Researcher: The site on this ESAT-6-like protein from Eubacteriales is a long, mostly nonpolar helical surface edged with charges. A binder must fit both small alanines and bulky aromatics without burying unpaired polar groups.

The target sequence is: MATNKIDYDVLEQASKTYSNEAAAIAEVLSKLDSVNSTLAEGWQNDTARAFIERYETEHKKALQAARDSIADIADYIARYRQAEIERDASGASSVRG

The starting 76-residue, three-helix minibinder is: MSKEIREAAKIAVKKMKKKSGMTVKETIESLEELREAYEELAKSDPDPDEKIEEVLRKLKRAIVALRKILEEEEKQ

Backbone model:
């Protein structure tokens, strides 16, 4: 049976955990762009070109999808938590009133 | 707790497919290939950039996070 008992600290920690993971993926994207730029300058052969092309056409998109999906989880949990806090505050006021 | 996280994961997985055209499983497979490729690159470099090691650690963590999301999707 659904109840209105929510552990706001647990939700906050979960949201922060997902947010930190999304930030880590954003750092991977930034660092790989830097690494691949260096490879493109110093490693000019068919192997390096194929490696960079696969990154740009497939793997970068996967990183972006992962980053965005995990960030969406964090945002959903944070918005859910905030909405429930506001409902609890509004409900308490209504009961007194 | 896991109820709200499961719901968030389901919504995010649907958005991922809509936005990127990729499922969580396809995303994991692509990231595993990326991890393998950069591990091979690090082996062939006699003086590997420490940024590569950090990237690999974070990439492995991202894959673990996605596998947990996949588990929630497959339960439902």
């Amino acid at each position: 049976m659904a109840t209105n008992k929510i552990d706001y600290d647990v939700l906050e920690q979960a949201s922060k955990t997902y947010s930190n993971e999304a930030a880590a993926i954003a750092e991977v994207l930034s660092k790989l762009d830097s690494v691949n730029s260096t490879l493109a300058e110093g490693w000019q052969n068919d192997t390096a070109r194929a490696f960079i092309e696969r990154y740009e056409t497939e793997h970068k998109k996967a990183l972006q999808a992962a980053r965005d999906s995990i960030a969406d989880i964090a945002d959903y949990i944070a918005r859910y938590r905030q909405a429930e806090i506001e409902r609890d505050a509004s409900g308490a006021s209504s009961v007194r009133g | 707790m896991s109820k709200e996280i499961r719901e968030a994961a389901k919504i995010a997985v649907k958005k991922m497919k809509k936005k990127s055209g990729m499922t969580v499983k396809e995303t994991i497979e692509s990231l595993e290939e990326l991890r393998e490729a950069y591990e091979e690159l690090a082996k062939s470099d006699p003086d590997p950039d420490e940024k590569i090691e950090e990237v690999l650690r974070k990439l492995k963590r991202a894959i673990v996070a996605l596998r947990k999301i996949l588990e929630e999707e497959e339960k439902q």

Modeller: The structures and binding effects discussed here all come from computation, not measurement. Each trial makes substitutions in the reference, the best binder so far.

Researcher: What does E4R+M16I+K19T+L41F do? On the target, E4 touches Y80, M16 meets A65 and S69, K19 pairs with D72, and L41 contacts L39, W43 and F51, the binder residue coming first in each case.

Modeller: It is a comparable predicted binder, so the start remains the reference. Binder R4 and I16 keep their partners, T19 trades the salt bridge for target A65, and F41 loses target F51. Binder K15 now reaches target D68, S69 and D72, perhaps compensating.

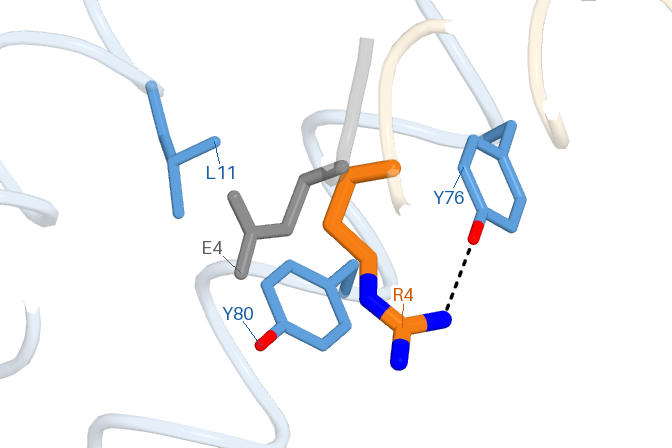
E4R near target L11, Y76 and Y80, with the old side chain gray, the new one orange and target residues blue. Each close-up shows one of several predicted models, with close polar atoms joined by dashes; the text counts only contacts that most of the models share.

Researcher: And L41V+K58A? Binder L41 covers that same nonpolar patch, while K58 lies against target A24 and V28 and pairs with E27.

Modeller: This is a much poorer predicted binder. Binder V41 makes no lasting contact, and A58 retains only target V28. Both side chains probably fall short, though their effects cannot be separated.

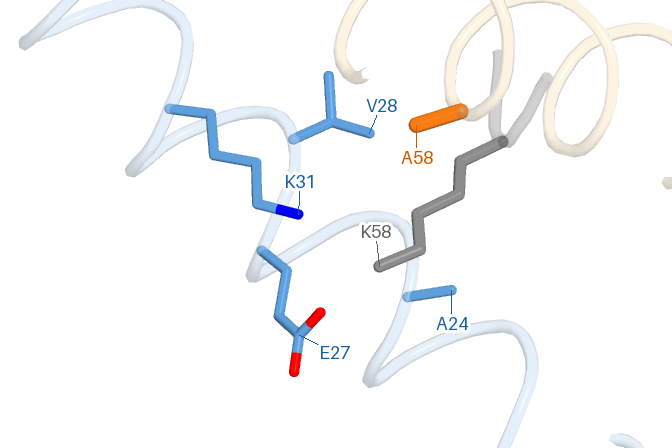
K58A beside target A24, E27, V28 and K31.

Researcher: What about L31K+L34M+A37L+L59Y? Between them, the original residues touch target L32, F51, H59, A62 and L63, and graze V28.

Modeller: The result is a far poorer predicted binder, with no reliable placement on the target. A buried charge at binder position 31 is one plausible cause, and crowding by the tyrosine is another.

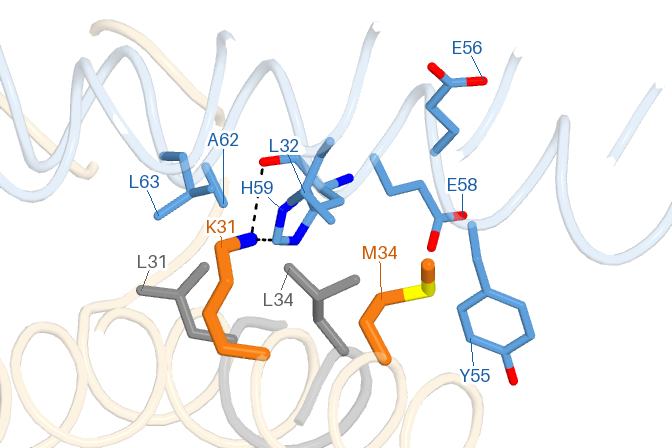
L31K+L34M among target L32, Y55, H59, A62 and L63.

Researcher: How does I11L+E54K fare? Binder I11 rests on target Y76, and binder E54 sits near the similarly charged target E27.

Modeller: It is about as good a predicted binder, and the reference stays. The leucine keeps target Y76, while the lysine finds no steady partner. Binder K15 and K19 gain salt bridges to target D72 and D68, apparently worth little here.

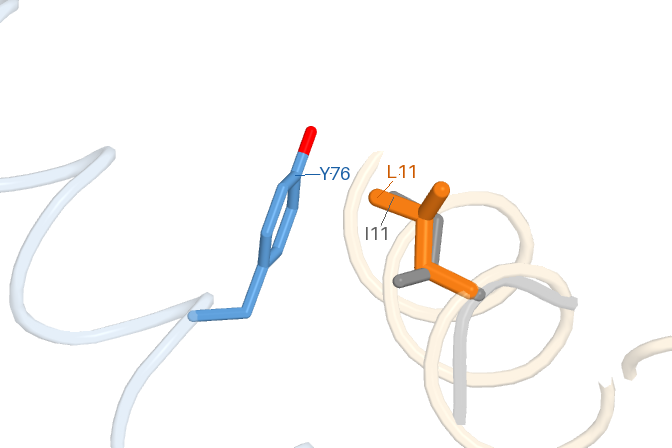
I11L beside target Y76.

Researcher: Consider I5M+L66W. Binder I5 contacts target Y18, and binder L66 meets target A66 and I70.

Modeller: That makes a much poorer predicted binder, whose docking is uncertain. Tryptophan may be too large for the leucine's space, although the methionine could contribute.

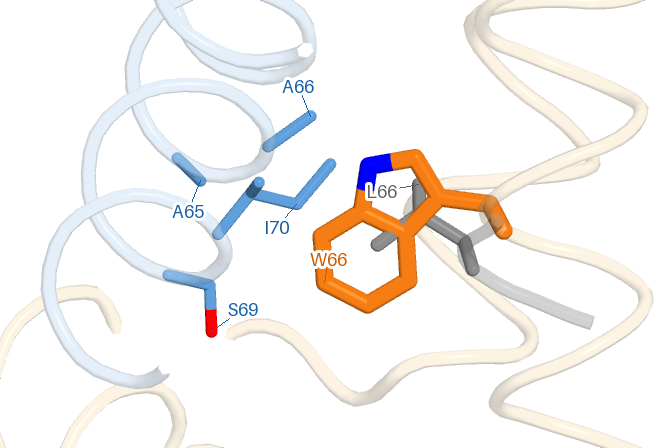
L66W near target A65, A66, S69 and I70.

Researcher: And M22A+L31P? Both original residues touch target A62, and the leucine also reaches target L63.

Modeller: The variant is a far poorer predicted binder, without a dependable bound arrangement. Proline lacks a backbone amide hydrogen and probably disrupts the second helix, while alanine offers less nonpolar surface than methionine.

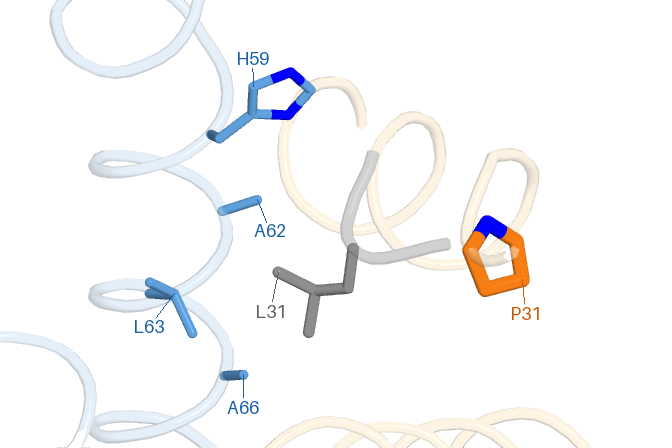
L31P, overlaid on the reference pose, near target H59, A62, L63 and A66.

Researcher: What happens with I11Q+K15T+L31T+A65T? Binder I11 and L31 cover target Y76, A62 and L63, while binder K15 and A65 only brush target D72 and I70.

Modeller: It is a poorer predicted binder. The glutamine leaves target Y76, and binder T31 just grazes target L63. Those nonpolar losses seem to outweigh binder T15's hydrogen bond to target D72 and T65's contacts with target Y18 and I70.

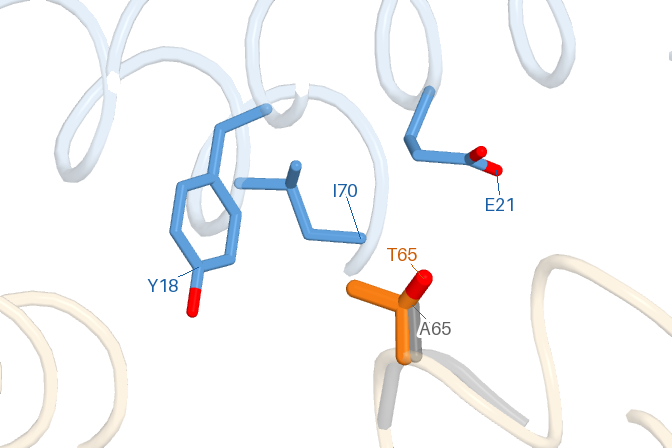
A65T beside target Y18, E21 and I70.

Researcher: How about Y38L+K51P+L59I+A62H? Binder Y38 lies against target L32 and F51 and hydrogen-bonds to N36. Binder K51 has no steady partner, L59 skims target V28 and L63, and binder A62 meets target I25.

Modeller: A poorer predicted binder results. Binder L38 keeps the nonpolar contacts but loses the hydrogen bond, while H62 gains one to target E21. The lost bond may matter, as may a proline in the third helix.

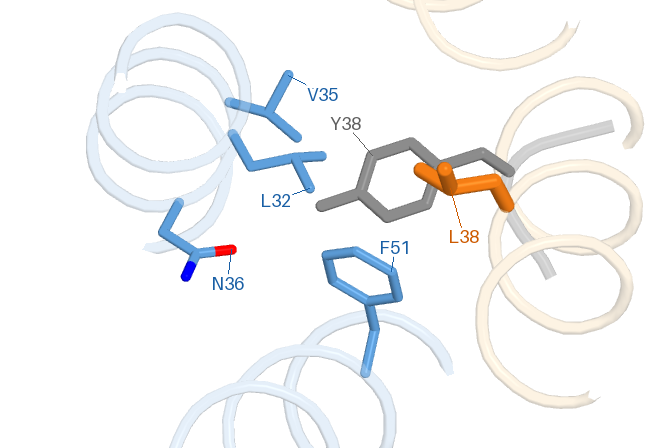
Y38L among target L32, V35, N36 and F51.

Researcher: And E4R+L66S, where the original residues touch target Y80, and target A66 and I70, respectively?

Modeller: This is also a poorer predicted binder. The arginine adds a hydrogen bond to target Y80, but the serine hardly reaches the leucine's partners. Since E4R also appears in a neutral trial, losing the leucine is the likelier cause.

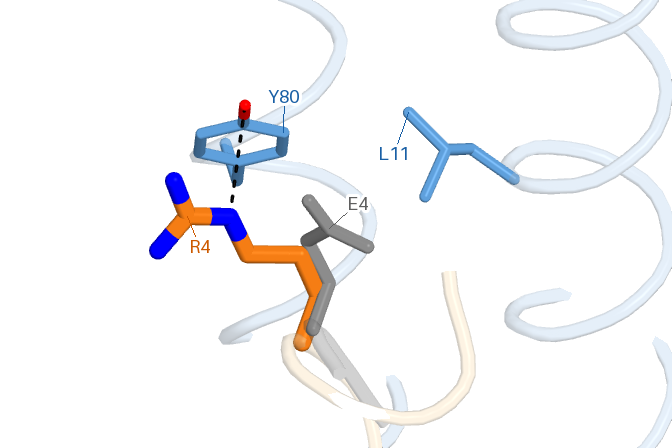
E4R near target L11 and Y80.

Researcher: What does L34I+A37F do? Binder L34 contacts target L32, H59 and L63, and binder A37 touches target F51.

Modeller: It is a better predicted binder and becomes the reference, carrying both substitutions forward. The isoleucine exchanges target L32 for Y55, keeping H59 and L63, and the phenylalanine spans target A48 and F51. Binder E33 gains a hydrogen bond to target H59, and binder K15 a salt bridge to target D72. The pair probably fits this aromatic patch more fully, though neither substitution is tested alone.

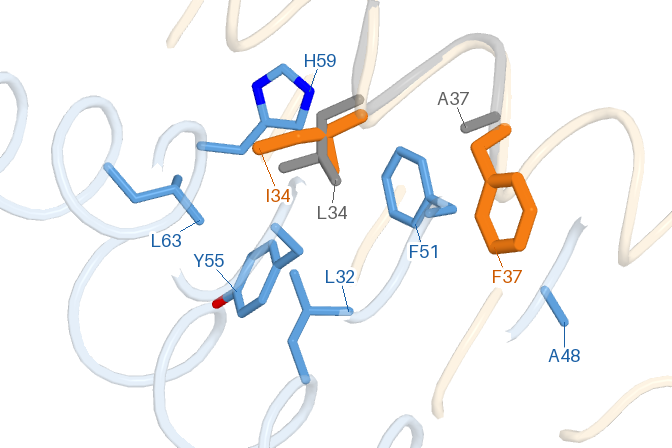
L34I+A37F among target L32, A48, F51, Y55, H59 and L63.

Researcher: And K15R+I52L? Binder K15 now pairs with target D72, and binder I52 touches target V35.

Modeller: That is a similar predicted binder, leaving the reference unchanged. The salt bridge and the valine contact both disappear, suggesting that neither is essential.

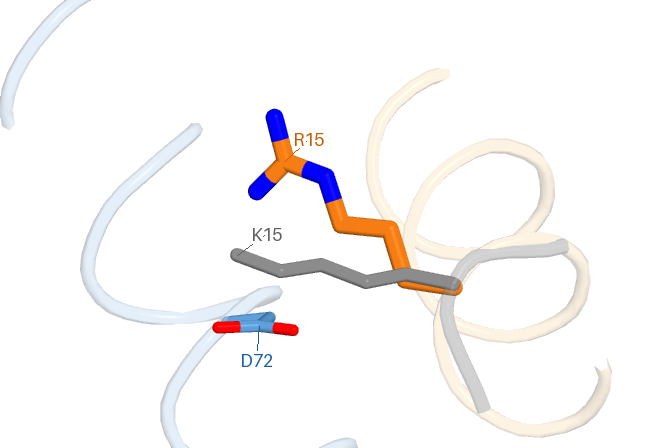
K15R beside target D72.

Researcher: Take M1W+M16H+S20D+R61K. In order, the original residues graze target Y18, contact A65 and S69, form a backbone hydrogen bond with K61, and pair with E21.

Modeller: It is a much poorer predicted binder. The histidine gains a hydrogen bond to target S69, but the bond to target K61 and the salt bridge to E21 vanish. Those losses, and an aspartate against nonpolar target A65, may contribute, though the contacts do not clearly explain so large a drop.

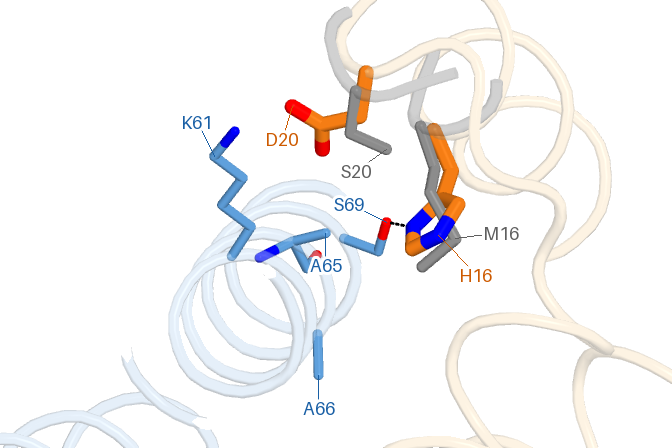
M16H+S20D near target K61, A65, A66 and S69.

Researcher: What about E7W+K15R+S20E+V55D? Binder E7, K15 and S20 engage target Y76, D72 and K61 respectively, and binder V55 nestles against target K31 and L32.

Modeller: This gives a far poorer predicted binder that cannot be placed with confidence. Burying aspartate where valine sat is a likely penalty, but the other substitutions cannot be cleared.

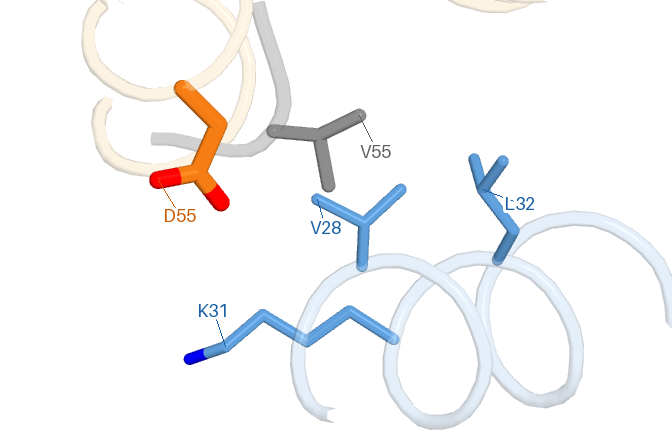
V55D, overlaid on the reference pose, near target V28, K31 and L32.

Researcher: And E7R+A9V+E54R+A65L? Binder E7 touches target Y76, and binder E54 pairs with target K31 but lies near E27. Binder A9 and A65 only skim target I73, E21 and I70.

Modeller: Together they make a better predicted binder, which becomes the reference. Binder R7 hydrogen-bonds to target Y76, V9 settles against target I73, and L65 reaches target Y18, E21 and I70. Binder R54 has no steady partner. The larger nonpolar side chains plausibly fill space that the alanines left open, although no single substitution can take the credit.

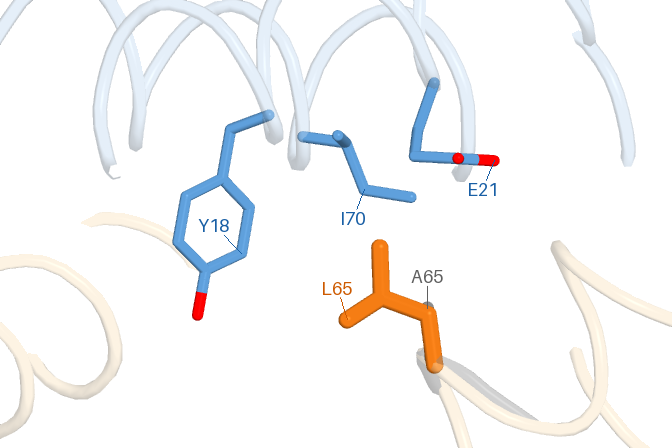
A65L beside target Y18, E21 and I70.

Researcher: How does A8V+A12L+T27R+Y38F fare? The alanines touch target I73, Y76 and I77, and the threonine target A62 and A66. The tyrosine contacts target L32, N36 and F51.

Modeller: It is a much poorer predicted binder, with no trustworthy docking. These small residues already meet the target, so enlarging them may cause clashes. Phenylalanine also lacks the hydroxyl for bonding to target N36.

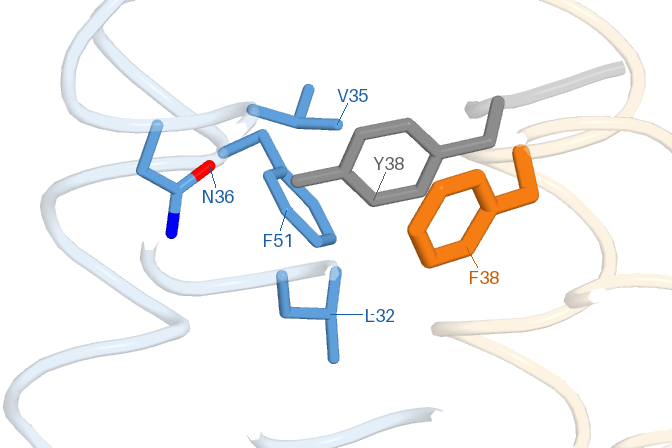
Y38F among target L32, V35, N36 and F51.

Researcher: And Y38N+L59Q? The tyrosine has those same partners, while the leucine lightly touches target V28 and L63.

Modeller: The outcome is a far poorer predicted binder. The asparagine only grazes target L32, though the glutamine contacts target V28. Losing the ring and its hydrogen bond probably hurts, and a polar residue at position 59 may unsettle the binder's core.

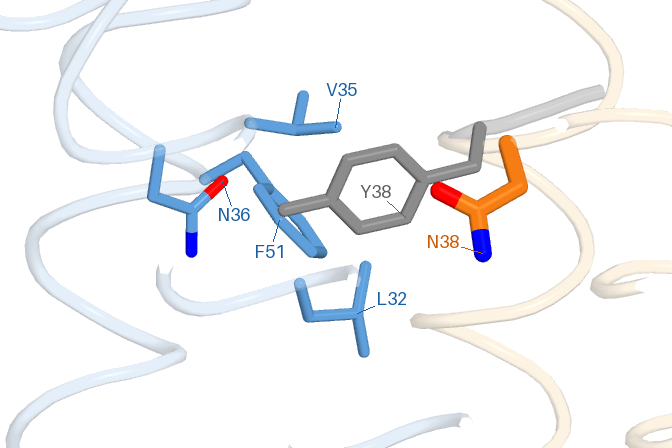
Y38N among target L32, V35, N36 and F51.

Researcher: Which design is best overall?

Modeller: The one carrying E7R+A9V+L34I+A37F+E54R+A65L. It is a better predicted binder than the start, with a confidently modelled interface.

Its sequence is: MSKEIRRAVKIAVKKMKKKSGMTVKETIESLEEIREFYEELAKSDPDPDEKIERVLRKLKRAIVLLRKILEEEEKQ

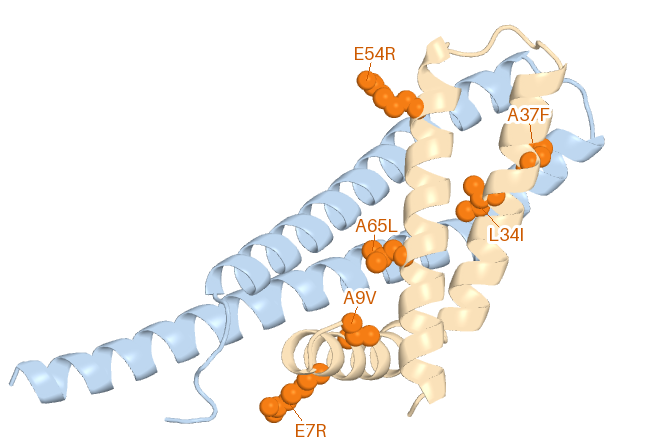
The whole final complex, with the target pale blue, the binder pale orange and side chains that differ from the start as orange spheres.

Researcher: What does this target want from a binder?

Modeller: The predictions favor nonpolar coverage from all three helices, although grouped substitutions make each position's role an inference. On the binder's second helix, they favor aliphatic L31 and I34 against target L63, aromatic F37 and Y38 around target F51, and leucine's reach at position 41. The tyrosine also bonds to target N36.

On the third helix, they favor valine at 55 and leucines at 65 and 66, with binder K58 and R61 pairing with target E27 and E21. The first helix suits small residues at 8 and 12, valine at 9, and R7 and I11 against target Y76.

The predictions argue against polar or charged residues at binder positions 31, 55 and 66, replacing Y38, prolines within helices, and extra bulk where the fit is already close. Additional salt bridges at the rim appear to offer little.